# Side-chain substitutions in a minibinder against FabZ

The target was bacterial 3-hydroxyacyl-[acyl-carrier-protein] dehydratase FabZ.

Target sequence: MTLEILDIMKLLPHRYPFLLVDRIEDLEPGKRAVGIKNVTINEPFFQGHYPGHPIMPGVLIIEAMAQVGGAVAAITAGDKDDQVPYFTGINKARFRRPVGPGDVLQLQLELLSSRRGLFVFSGKAYVDGNLVAEAELKAVFAPRSQD

Starting binder: SSLEERAEALIRLVLRSKSPNSLTVFAAALAVLFLEHNGFDDDDAYVDVDVDEDGDVDVKVYFDDDDDDDDQEELQDELSRLVSRYKDLYDRLR

A model of the two together, with the target as the first chain:
């Protein structure tokens, strides 16, 4: 199953400039998905990171993986208008290679467990088949926080 | 110090995102910044972050090599103090 950007926007609350997933491919509810992020020179996070040397902050790669996982969790749990996925834990986060303009991130998320609204994912990010970042991600659904 | 300036910039970047993941991402980013500041390559370490339902943040770093445990414990204590200090700032700016 493939989700285009408008499908993703129905599942996730994130918007410009921090919706970091352009498309989701190979989505199997309750199992896995692959998110796609095209990293361009015009990304707002390149302001100041670093002058003359644009590198995507590794934590935003983690955030992008969290957004893919959130979409898998939302599809798996069903559409809930007042609930959003909150990532409450990151385990074994590693940043293997720098990512920059012109790269296409493939964000592979696999659901490891799901019970009572607690979701645990394995996340691995690739550029051109090379692992650039990885982590295990934990999420819960909770009401949207506005404060 | 360069670490303090970078931590404050990181808080402002993360808070602008308005992501429901912002606190967890902030904690992970602080840990990564801390490792860089102390001269560690990202191949030799990994980061764990847990945020409880009260918003309390626990951040740990682990090294693949089972080197001197006293050095790792001292670094962990320093990281914990850094997280506590900048969590307070994060909460005031949120």
């Amino acid at each position: 199953m493939t989700l285009e950007i408008l499908d993703i926007m129905k599942l996730l609350p994130h918007r410009y400039p921090f919706l970091l997933v352009d498309r989701i491919e190979d989505l199997e509810p309750g199992k896995r998905a692959v998110g796609i992020k095209n990293v361009t020179i015009n990304e707002p996070f390149f302001q100041g990171h670093y002058p003359g040397h644009p590198i995507m902050p590794g934590v935003l790669i983690i955030e992008a993986m969290a957004q893919v996982g959130g979409a898998v969790a939302a599809i798996t749990a069903g559409d809930k208008d007042d609930q959003v996925p909150y990532f409450t834990g990151i385990n074994k986060a590693r940043f293997r290679r720098p990512v920059g303009p012109g790269d296409v991130l493939q964000l592979q998320l696999e659901l490891l467990s799901s019970r009572r609204g607690l979701f645990v994912f394995s996340g691995k990010a690739y550029v051109d088949g090379n692992l650039v970042a990885e982590a295990e991600l934990k999420a819960v659904f909770a009401p949207r926080s506005q404060d | 110090s360069s670490l303090e300036e970078r931590a404050e910039a990181l808080i402002r970047l993360v808070l602008r995102s308005k992501s429901p993941n912002s606190l967890t991402v902030f904690a992970a980013a602080l840990a990564v910044l801390f490792l860089e500041h102390n001269g560690f390559d990202d191949d030799d370490a990994y980061v764990d972050v847990d945020v409880d339902e009260d918003g309390d943040v626990d951040v740990k770093v682990y090294f693949d090599d089972d080197d001197d445990d006293d050095d790792q414990e001292e670094l962990q204590d320093e990281l914990s103090r850094l997280v506590s200090r900048y969590k307070d700032l994060y909460d005031r700016l949120r």

All structures and binding outcomes here were predicted by computer, and none was measured experimentally.

## V to I at position 47, D to N at position 48

The predicted verdict on this candidate was improved binding, and it became the parent sequence. On the binder's strand, I47 kept the backbone hydrogen bonds to FabZ K92 and A93. N48, like the aspartate, lay against target N91 and bonded to the K92 backbone. These unchanged contacts did not explain the gain.

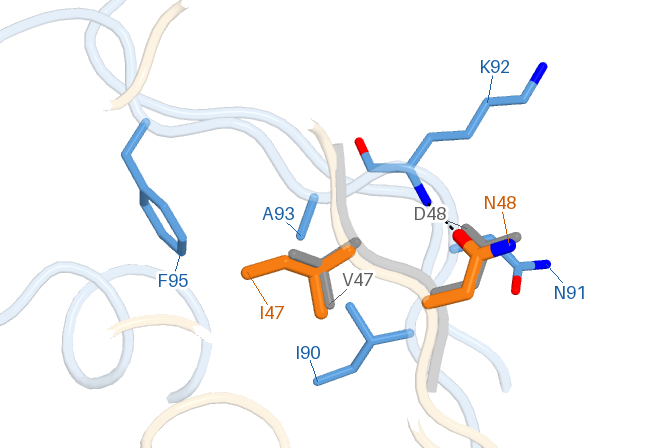
Binder substitutions V to I at 47 and D to N at 48 beside target N91, K92 and A93, with old side chains gray, new ones orange and target residues blue. These views use one predicted model apiece and draw its polar contacts as dashes; a bond that most other predictions lack is treated as absent in the text.

## Y to F at position 46, V to E at position 49

With these substitutions, predicted binding suffered. F46 still rested on FabZ K92 and R94. E49 kept the backbone bond to target I90 but lost valine's packing there, so a charge beside that nonpolar side chain was a plausible cost.

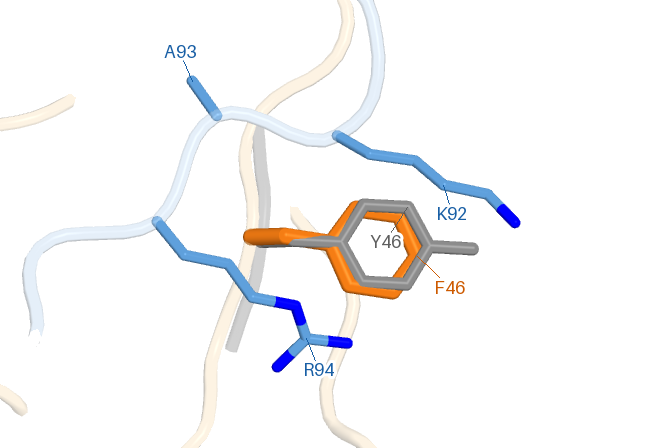
Y to F at binder position 46, with target K92, A93 and R94.

## A to Y at position 9, A to L at position 28

Set against the parent sequence, this variant was a stronger predicted binder and replaced it. Both alanines had made little contact. Y9 now lay against FabZ G48 and hydrogen-bonded to its backbone, while L28 nestled against target V59, I62 and I90. Either could have outweighed binder V49's lost packing on I90.

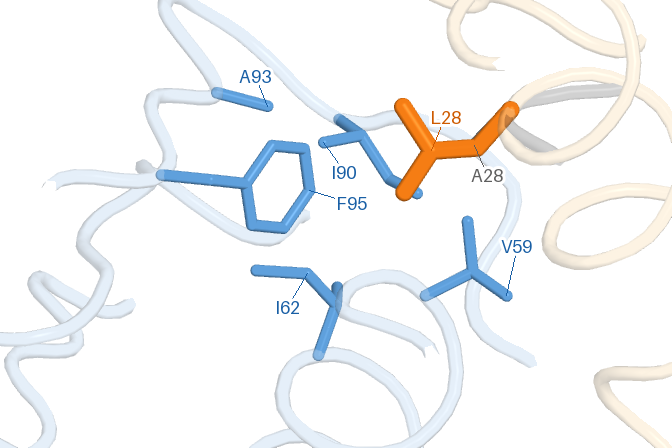
A to L at binder position 28, with target V59, I62 and I90.

## S to N at position 19, A to D at position 45

The binder carrying this pair underperformed the parent sequence in modelled binding. N19 retained serine's hydrogen bonds to FabZ H14 and E63, and position 45 remained peripheral. Binder D43 and D64, however, lost their salt bridges to target R96 and R94, which may have mattered more than the new contacts formed elsewhere.

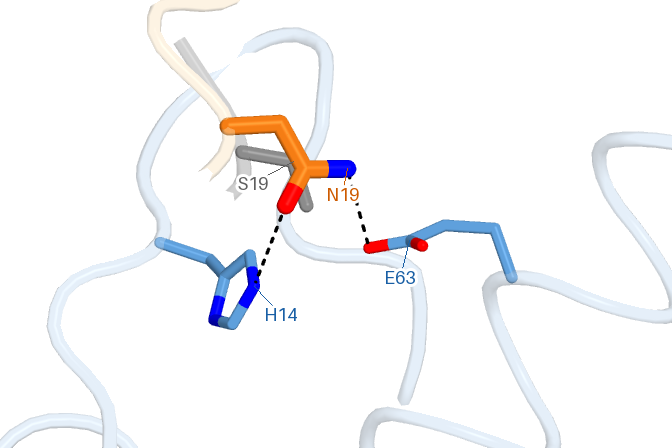
S to N at binder position 19, with target H14 and E63.

## S to Y at position 17, S to R at position 19, Y to M at position 46

The computed verdict was worse binding. Y17 extended from FabZ F18 to E63, but R19 gave up the hydrogen bonds to H14 and E63, and M46 touched K92 without reaching R94. Binder N21 also lost its bond to the target F87 backbone. Any of these losses could have contributed.

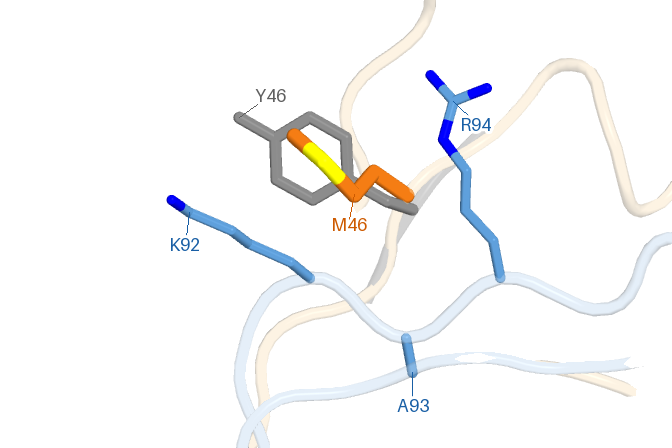
Y to M at binder position 46, with target K92, A93 and R94.

## K to I at position 18, L to I at position 28

Here, predicted binding suffered badly. I18 only grazed FabZ R15, where lysine had made no lasting contact. I28 kept target V59 and I90 but traded I62 for F95. Isoleucine branches closer to the backbone than leucine and may have fitted this patch less well, although neither substitution was tested alone.

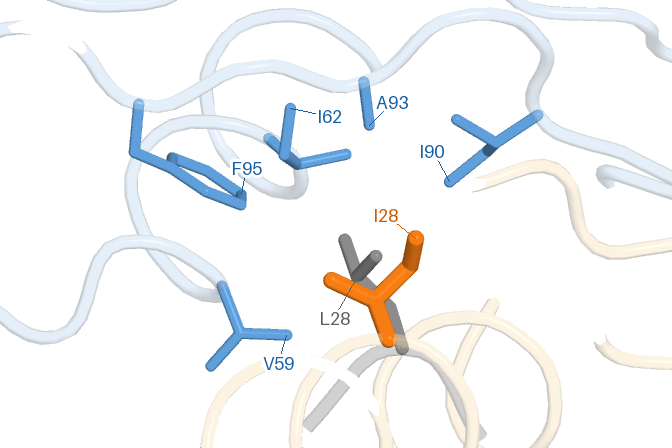
L to I at binder position 28, with target V59, I62, I90 and F95.

## S to K at position 17, A to L at position 29, N to R at position 48

This variant was predicted to bind far more weakly than the parent sequence. K17 largely left FabZ F18, and L29 found no partner beyond V59. R48 lost the bond to the target K92 backbone and brought positive charge near K138, a likely repulsion. Binder S19 also let go of target E63.

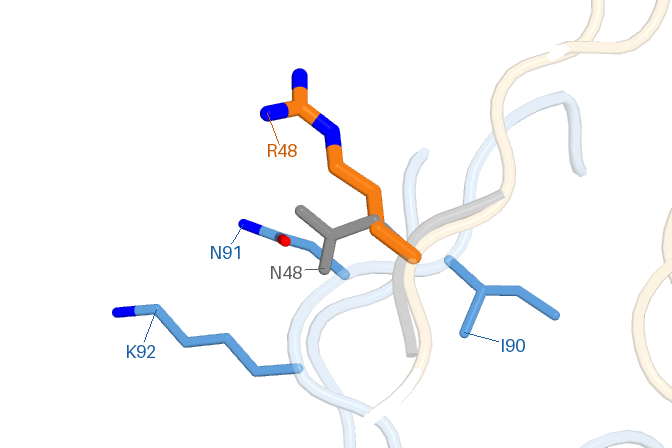
N to R at binder position 48, with target I90, N91 and K92.

## D to F at position 50, V to I at position 51

This candidate roughly matched the parent sequence in predicted binding and was not retained. F50 gave up the salt bridge to FabZ K138, while I51 kept the backbone bond to target T88 and added packing there. Either the bridge was worth little or the packing compensated.

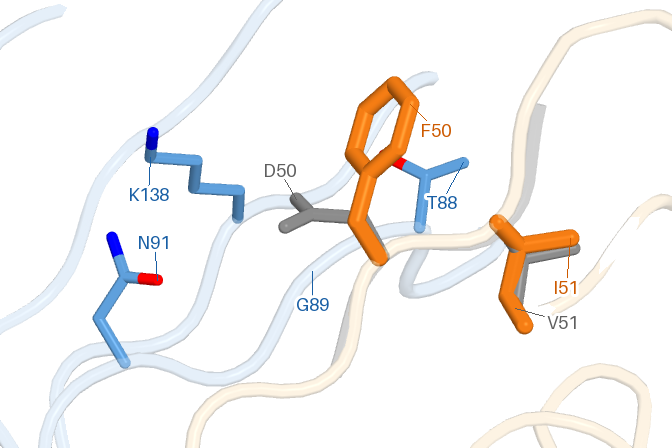
D to F at binder position 50 and V to I at 51, with target T88, G89 and K138.

## T to L at position 24, V to L at position 25

The modelled verdict was improved binding, making this the parent sequence. L24 gave up threonine's hydrogen bond to the FabZ F87 backbone but covered the strand from F87 through I90. L25 stayed against target V59 and E63. Broader nonpolar coverage probably helped, as may new contacts from binder Y9 to the target F45 backbone and from binder L13 to L60.

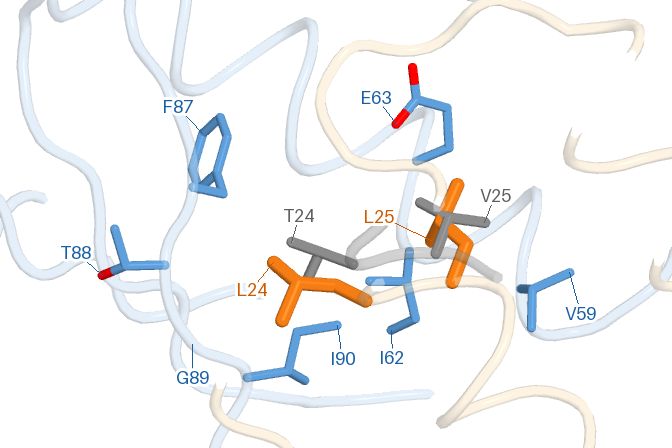
T to L at binder position 24 and V to L at 25, with target V59, E63 and F87 through I90.

## L to V at position 13, V to W at position 14, D to E at position 42

With this trio, expected binding declined. L13 had occupied a hydrophobic cluster of FabZ F18, F45 and L60, which the shorter valine no longer held. W14 gained target V59 and L60, apparently too little compensation. E42 drew away from target F95, and binder Y9 lost its hydrogen bonds to the target backbone.

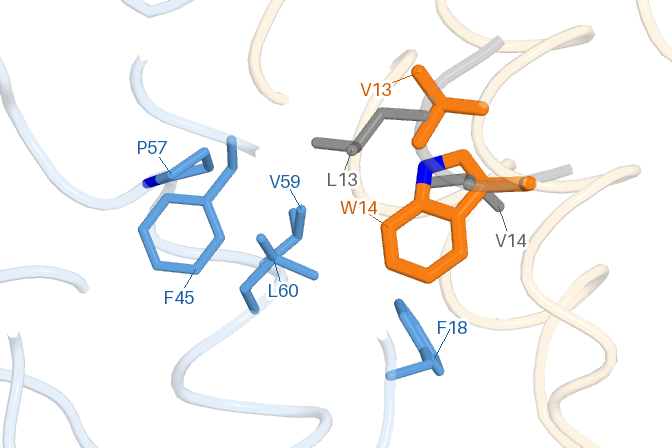
L to V at binder position 13 and V to W at 14, with target F18, F45, V59 and L60.

## L to F at position 25, L to F at position 28

Against the parent sequence, this was a much weaker predicted binder. Both rings touched more of FabZ, with F25 adding I62, A66 and I90, and F28 adding I90 and A93. Yet binder S19 and N21 lost their hydrogen bonds to target E63, suggesting that the extra bulk displaced the neighbouring loop.

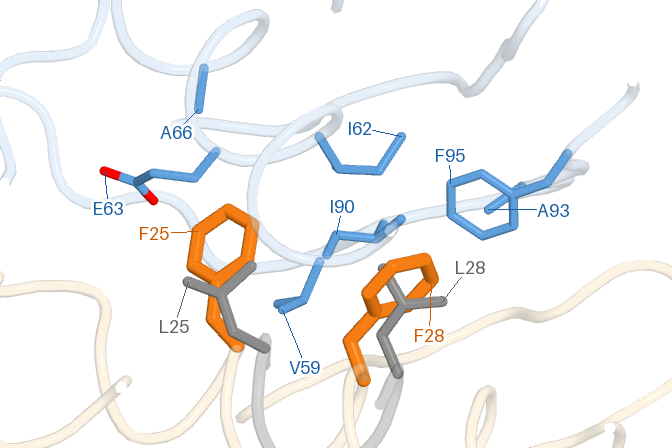
L to F at binder positions 25 and 28, with target V59, I62, E63, A66, I90 and A93.

## S to I at position 17, S to K at position 19, V to K at position 51

This binder was about level with the parent sequence in computed binding and was set aside. I17 kept FabZ F18 and added E63. K19 replaced serine's hydrogen bond to E63 with a salt bridge, perhaps offsetting the bond that binder N21 lost there. K51 preserved the backbone pairing with target T88.

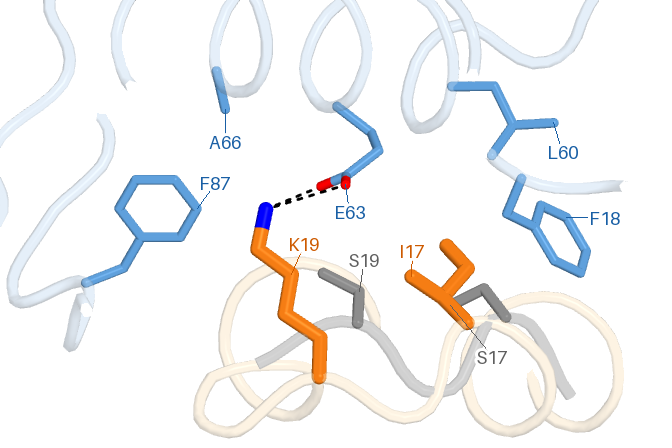
S to K at binder position 19 and S to I at 17, with target F18 and E63.

## S to W at position 17, N to Y at position 21, A to L at position 29

The predicted verdict was far worse binding. Y21 lay on FabZ A66 and F87 but lacked asparagine's hydrogen bonds to E63 and the F87 backbone. W17 spread over target F18, F45 and L60, seemingly crowding binder L13 off F18 and L60. L29 again touched only target V59.

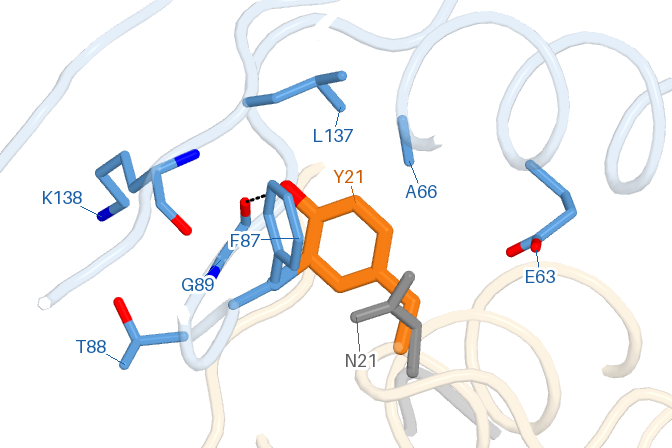
N to Y at binder position 21, with target E63, A66 and F87.

## L to R at position 24, L to N at position 28, D to E at position 42

With these substitutions, modelled binding fell sharply. R24 hydrogen-bonded to the FabZ backbone at F87 and T88 but abandoned G89 and I90. N28 lost target I62, and E42 only brushed R94 and F95. Binder V51 came unpaired from target T88, and D50 lost K138. Polar side chains probably suited this greasy surface poorly.

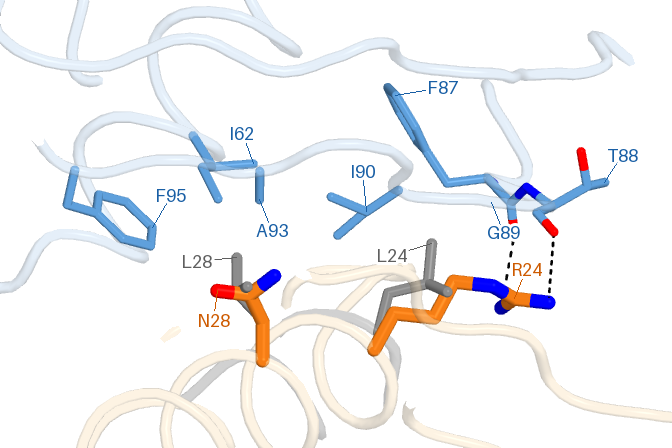
L to R at binder position 24 and L to N at 28, with target I62, F87, T88 and I90.

## R to E at position 6, V to I at position 32, D to E at position 50

Predicted binding exceeded that of the parent sequence, and these substitutions were kept. E6 rested on FabZ Y50 as arginine had, while I32 added G58 and V59 to the existing F95 contact. E50 lost the salt bridge to target K138. The extra packing was a plausible, unisolated source of the gain.

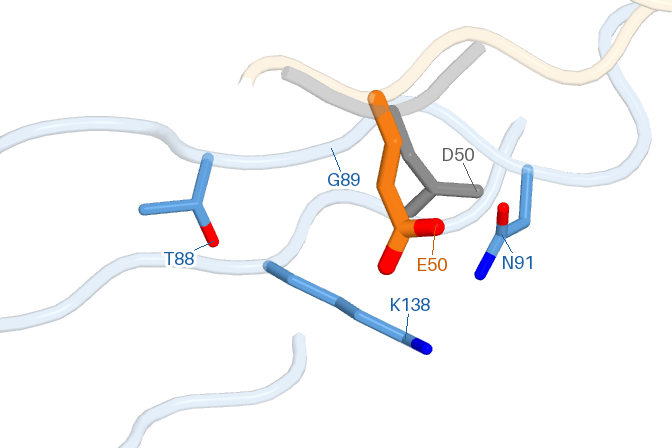
D to E at binder position 50, with target T88, G89 and K138.

## What the predictions favor against FabZ

That last candidate was the best overall, with a confidently modelled interface and far better predicted binding than the start.

Final binder: SSLEEEAEYLIRLVLRSKSPNSLLLFALALAILFLEHNGFDDDDAYINVEVDEDGDVDVKVYFDDDDDDDDQEELQDELSRLVSRYKDLYDRLR

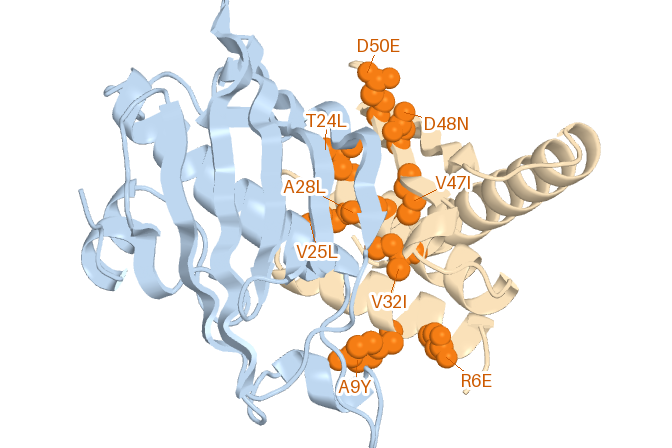
The final complex, with FabZ pale blue, the binder pale orange and side chains that differ from the start as orange spheres.

Because substitutions came in groups, individual preferences remained inferences. The predictions favored medium-sized aliphatic side chains at the core: binder L24, L25, L28 and I32 over target V59, I62, F87 to I90 and F95, and binder L13 against target F18, F45 and L60. Binder Y9 supplied reach and hydrogen bonding to the target backbone at F45 and G48.

They also favored small polar residues, binder S19 and N21, facing target E63, although lysine at 19 was tolerated in one combination. Binder I47, V49 and V51 paired with the target strand from T88 to A93, supported by neutral N48. Binder D43 and D64 met target R96 and R94, whereas the bridge to K138 appeared dispensable.

The binder changes to avoid, on these predictions, were rings at 17, 21, 25 or 28, isoleucine or asparagine at 28, a shorter residue at 13, leucine at 29, glutamate at 42 or 49, and arginine at 19, 24 or 48. Extra contact tended not to pay when it cost the hydrogen bonds to target E63 or the packing of binder L13.